# Substitutions in a minibinder against a Cohnella terricola DUF1266 protein

The target was a DUF1266 domain-containing protein from Cohnella terricola, possibly a single domain of it.

Target sequence: MSMFDALRKKSYINAMTSVSYIGEPIYDLELRRSSDLRTCSKSMLREWMNSRWGIKDQFSLNKKLEWLFYKGHRMEFTQLSYLLSTLSHDKRNQFIYNLPEHDPRKIKLYHVNQFMGTLTSAGIAAFDYSLYMLLSQIGVRLNYRKRDEAKAFYLEVAQIAQSKYQSWIEFIQSYIAGMYFHSLPQESDIVRDRSYTLAQLITQKNSAINSVEWNIKLRNAEG

The site was mostly helical. It combined a hydrophobic surface around I169, I172, I176 and I202 with an aromatic patch at Y110, H111 and F115 and a loop carrying P185. The 64-residue minibinder lay against it mainly through its second helix, helped by the preceding loop and its third helix.

Starting binder: MSEKFIIVISTIGPNMSPKEKEAVLKMLVRGRRFMLRADGKSEEEIDKEIDKFLESFLKGMKKS

All structures and effects described here were computed, and none was measured by experiment. Each round was compared with the working design, the best up to that point. Substituted residues belong to the binder, and the partners they touch belong to the target.

Round 1. M27V replaced a helix 2 methionine that packed against F115, Q173, I176 and A177. Predicted affinity was far lower, and the variant could not be placed reliably on the target. Valine probably lacked the reach to span those partners, and its branch near the backbone suits a helix poorly.

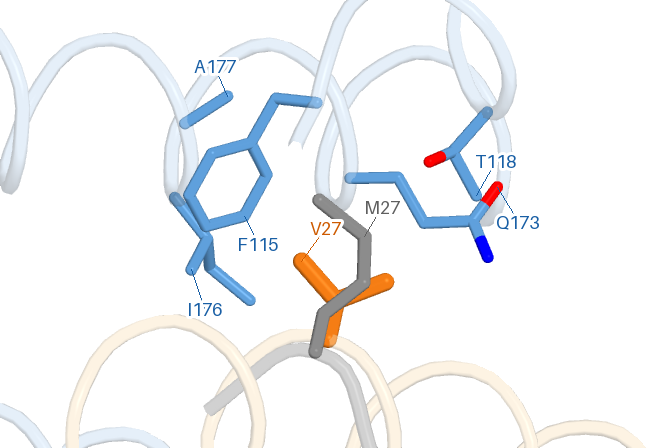
M27V beside target F115, Q173, I176 and A177, with the old side chain gray, the new one orange and target residues blue. Dashes in these pictures mark polar contacts in a single prediction; the text follows the consensus of the predictions, so the two can differ.

Round 2. L25V shortened a leucine resting on A199 and I202. Predicted affinity hardly moved, and the substitution was not kept. The valine only grazed I202, and binder P14 lost contact with N210. The leucine's packing apparently contributed little.

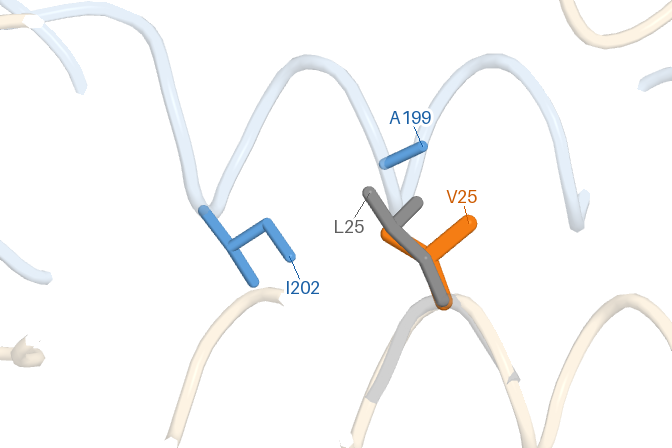
L25V with target A199 and I202.

Round 3. E20M+A23M changed a glutamate lying against I169 and an alanine that just brushed Q173. The pair gave lower predicted affinity. The methionines merely reproduced the old contacts, while binder P14 and D39 came away from N210 and P185. The extra hydrophobic surface seemed to find nothing new to cover, though neither substitution could be blamed individually.

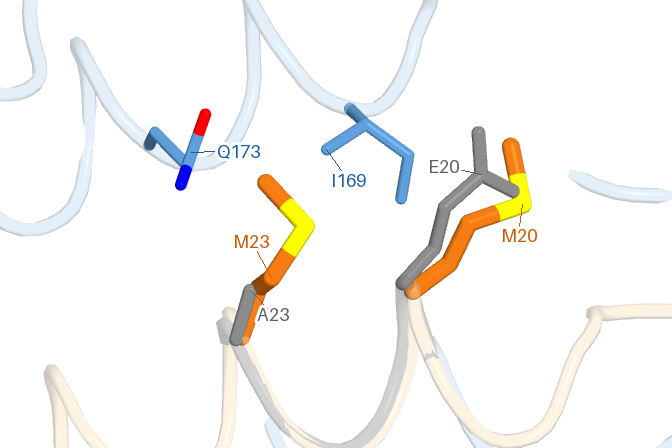
E20M+A23M near target I169 and Q173.

Round 4. E20R+L28M reversed the charge next to I169 and replaced a leucine that packed on I176, S195 and L198, with a backbone hydrogen bond to Y180. Predicted affinity was much lower, with no dependable binding mode. Either the positive charge or a more flexible side chain at the center of the interface could have been responsible.

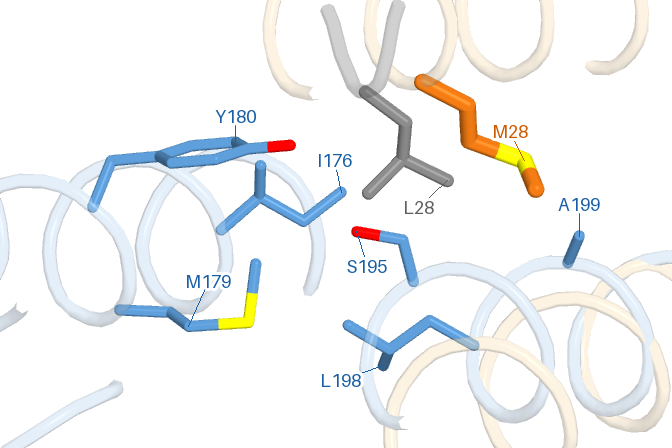
L28M among target I176, Y180, S195 and L198.

Round 5. M27V+M35A combined the valine from round 1 with truncation of a methionine that contacted H111, Y180, S183, L184, P185 and V191. Again predicted affinity was far lower and the complex was uncertain. Alanine would be expected to leave a cavity, but M27V had done as much damage alone, so the cost of M35A remained unknown.

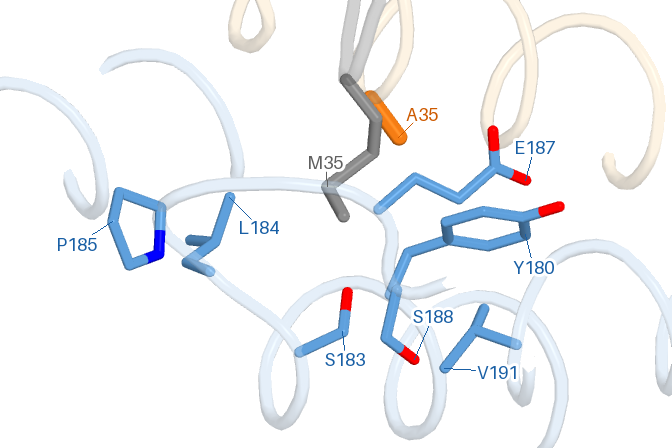
M35A with target Y180, S183, L184, P185 and V191.

Round 6. S64T added a methyl group to the last residue, which only skimmed Q204. Predicted affinity was essentially unchanged, and the working design stayed as it was. The threonine did pack on Q204, but a small contact at a presumably mobile chain end seemed to be worth little.

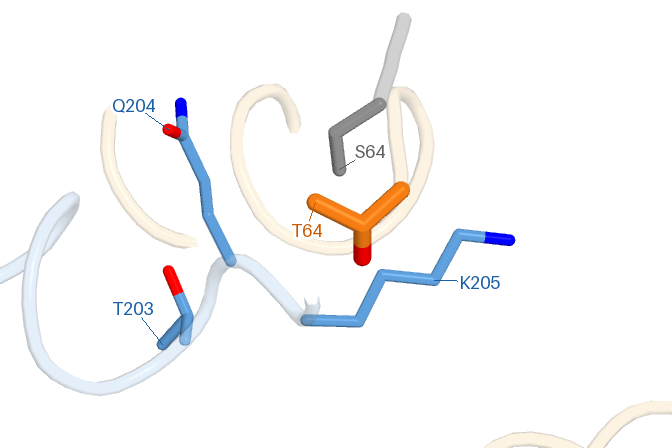
S64T near target T203, Q204 and K205.

Round 7. L28Y+K63R put an aromatic ring in place of the leucine on I176, S195 and L198, and an arginine in place of a lysine with no stable partner. Predicted affinity was higher, and this became the working design. Y28 packed on I176, M179 and L198 and kept the backbone bond to Y180. R63 lay against Y196, and its backbone bonded to Q204.

Elsewhere in the binder, S56 gained a hydrogen bond to S195, F57 added packing on S195 and L198, and M35 left V191. R32 also moved away from the like-charged target R192. Fuller packing and less repulsion plausibly both helped, but the credit could not be divided between the substitutions.

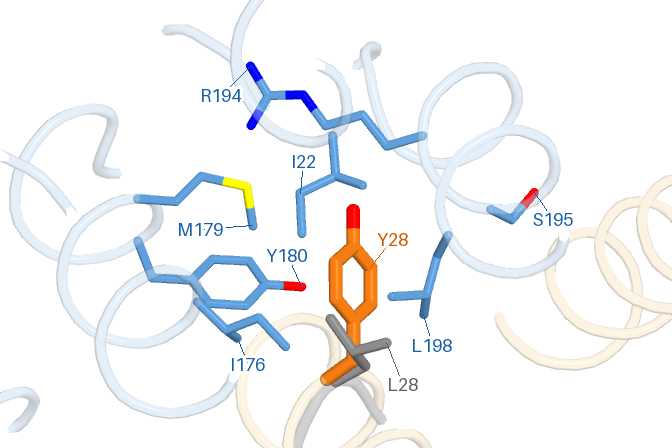
L28Y among target I22, I176, M179, Y180 and L198.

Round 8. L25Y enlarged a leucine that by now made only glancing contact with L198. The substitution raised predicted affinity and was carried forward. Y25 itself had no persistent target contact, but binder Y28 gained a hydrogen bond to the backbone of target I22, and binder L36 settled onto S188. The benefit was probably indirect, perhaps through a change in how helix 2 sat.

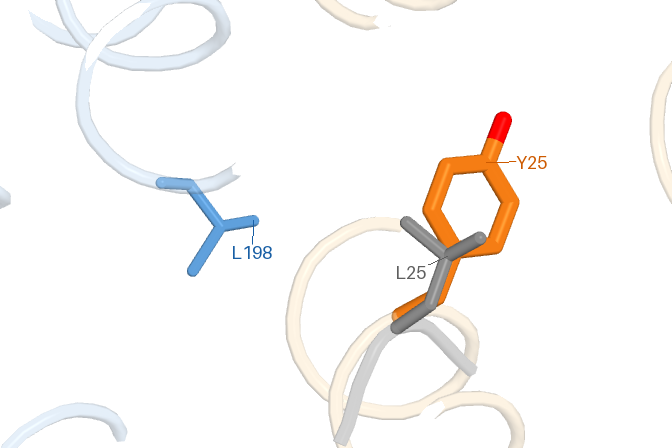
L25Y near target L198.

Round 9. E20K+R30G changed the glutamate on I169 and removed an arginine that lay along Q114 and hydrogen-bonded to its backbone. Predicted affinity was far lower, and no convincing complex emerged. Glycine would forfeit those contacts and could loosen the helix. However, this was also the second large loss involving a positive charge at position 20, so the cause was ambiguous.

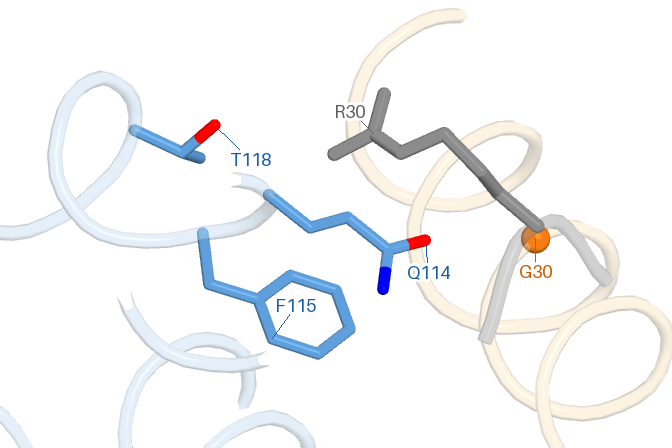
R30G with target Q114, F115 and T118.

Round 10. A23D placed an acid where alanine had lightly touched Q173. Predicted affinity stayed about level, so the alanine was retained. The aspartate was just as marginal a contact, and binder L36 lost its packing on S188. Position 23 probably lay far enough toward the rim to tolerate a charge.

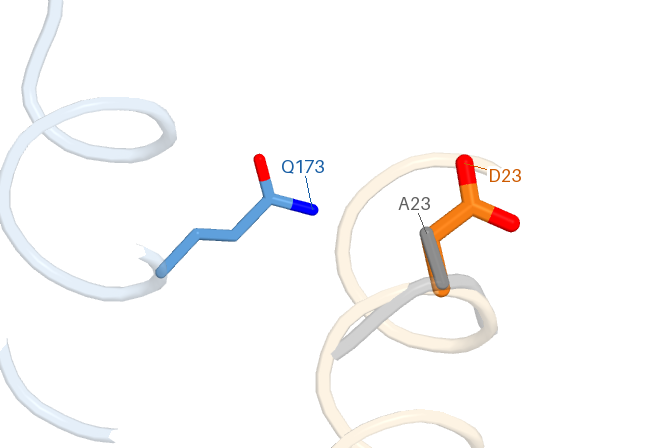
A23D beside target Q173.

Round 11. V24I added one carbon to a valine seated on I169, I172 and I202. There was no real change in predicted affinity, and the valine stayed. Isoleucine kept the same partners, suggesting room for a little more aliphatic bulk. Binder Y28 traded I22 and I176 for D193 and R194, and binder R32 lost a hydrogen bond to the S188 backbone, with no apparent net cost.

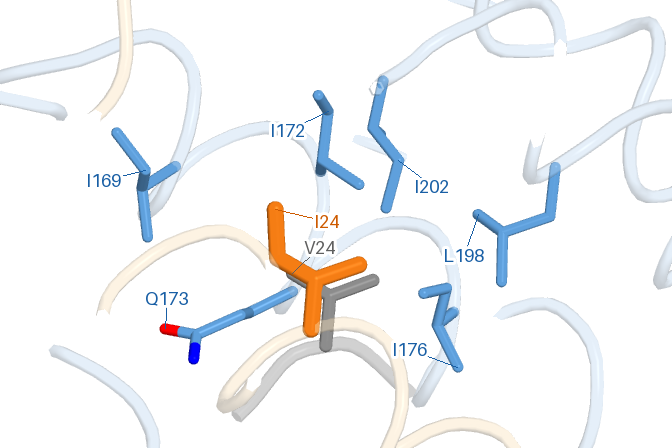
V24I against target I169, I172 and I202.

Round 12. R32E+G60E introduced two acids. R32 had packed on V191 and bonded to the S188 backbone and, through its own backbone, to Y180, while the G60 backbone had bonded to Q204. Predicted affinity was much lower, and the binder's placement became unreliable. Glutamate cannot donate hydrogen bonds as arginine does, and a side chain at position 60 may have obstructed a close approach to Q204. Their effects were not separated.

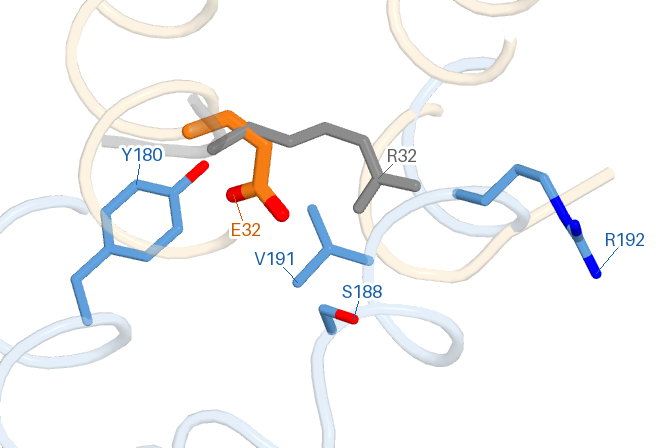
R32E near target Y180, S188, V191 and R192.

Round 13. L36V shortened a leucine whose only partner was S188. The result was a far lower predicted affinity, without a trustworthy model of the complex. The contact hardly explained this, since it had vanished harmlessly in round 10. Valine may instead have disturbed helix 2 or the binder's own packing.

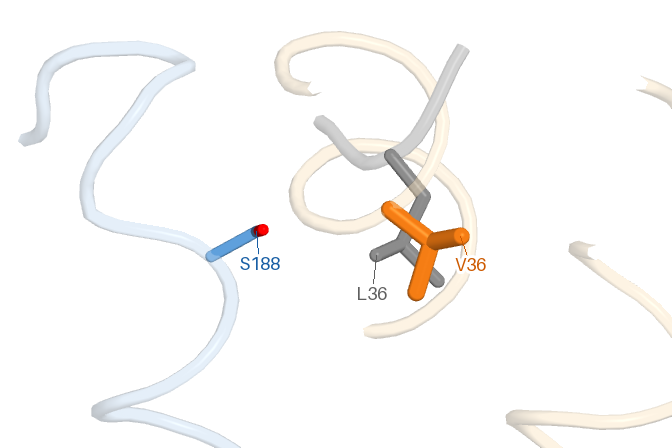
L36V beside target S188.

Round 14. N15Y replaced a loop asparagine that rested on W168, hydrogen-bonded to the backbones of I209 and V212, and bonded to N210 through its own backbone. Predicted affinity was about the same, and the substitution was set aside. The tyrosine packed on N210, V212 and E213, which may have offset the lost hydrogen bonds. Binder Y28 again shifted toward R194.

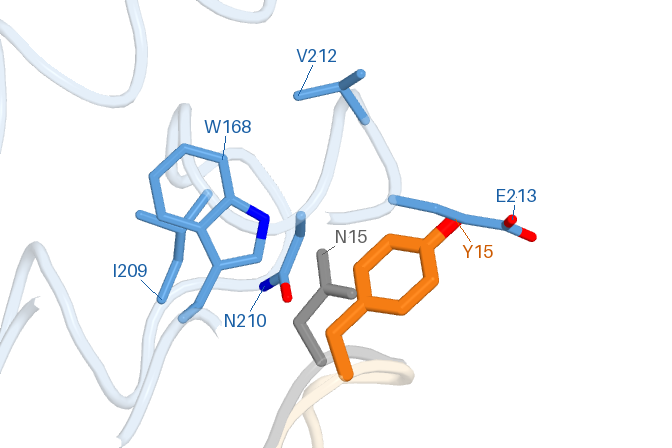
N15Y with target W168, I209, N210, V212 and E213.

Round 15. K21R+E49V changed a lysine lying on I202 and a helix 3 glutamate that formed a salt bridge with R192. The pair left predicted affinity much as it was and was not adopted. R21 bonded to the I202 backbone and extended its packing to T203, whereas V49 made no lasting contact. Either a gain balanced a loss, or neither mattered much.

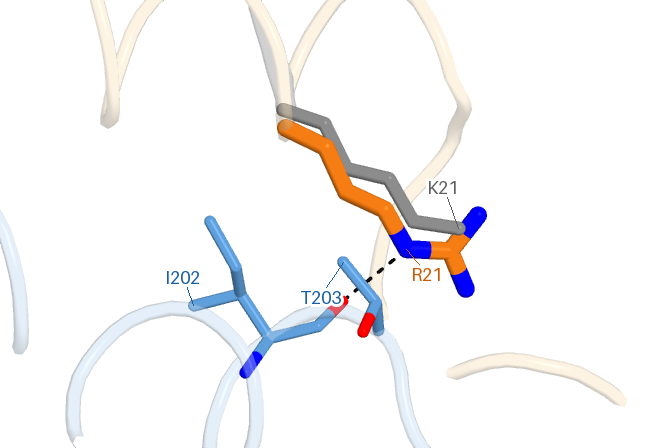
K21R beside target I202 and T203.

Round 16. V24Y brought a large ring to the position held against I169, I172 and I202. Predicted affinity came out far lower, with no well-defined binding mode. Since valine and isoleucine both fitted, the tyrosine was most likely too bulky for the space between the helices.

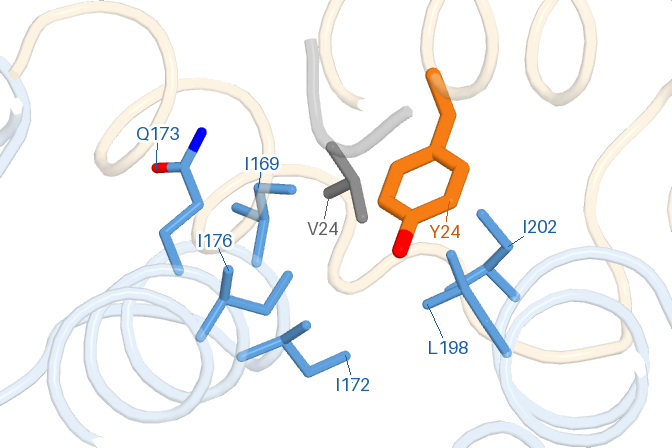
V24Y among target I169, I172, I176 and I202.

Round 17. V8A+E49V trimmed a helix 1 valine with no regular target contact and again removed the glutamate paired with R192. Predicted affinity showed little change, and the working design was retained. A8 grazed T203, binder T11 gained a hydrogen bond to the T203 backbone, and V49 again had no steady partner. Together with round 15, this suggested that the salt bridge was dispensable, although E49V was never tried alone.

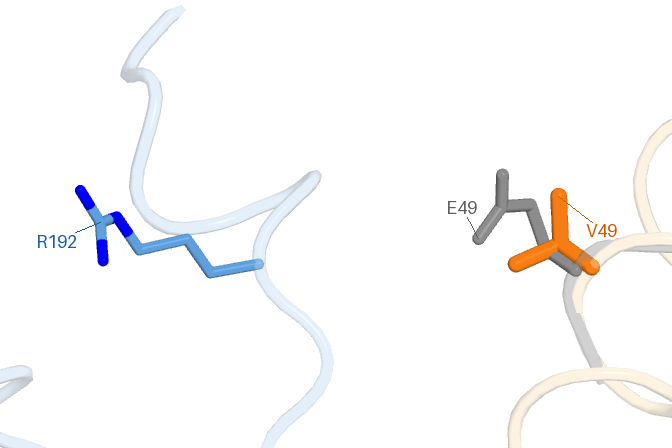
E49V near target R192.

The best design overall was the one from round 8, carrying L25Y+L28Y+K63R. It had higher predicted affinity than the start and a confidently modelled interface, although R63 was no longer among its steady contacts.

Final binder: MSEKFIIVISTIGPNMSPKEKEAVYKMYVRGRRFMLRADGKSEEEIDKEIDKFLESFLKGMKRS

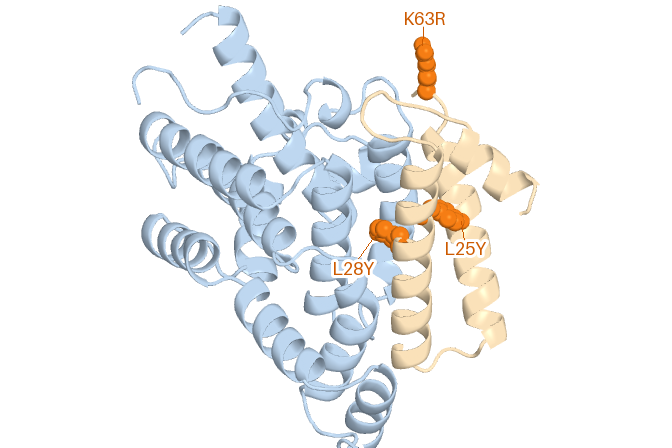
The final complex, with the target pale blue, the binder pale orange and side chains that differ from the start as orange spheres.

For this target, the predictions favored a binder whose second helix carried most of the interface, with side chains sized to each patch. Position 24 called for a small aliphatic residue against target I169, I172 and I202, and position 27 for methionine's reach toward F115 and I176. Tyrosine suited position 28, beside I176, M179 and L198, though it arrived together with R63. Tyrosine at 25 appeared to help indirectly, and leucine was preferred to valine at 36. Binder F34, M35 and F57 supplied further broad packing, but their individual worth was not isolated.

The predictions argued most clearly against a bulky ring at 24 and valine at 27 or 36. On the weaker evidence of paired substitutions, they also discouraged a positive charge at 20, glycine at 30 and acids at 32 and 60. Binder positions 15, 21, 23, 49 and 64 looked more forgiving, and extra contacts at these edges did not by themselves raise predicted affinity.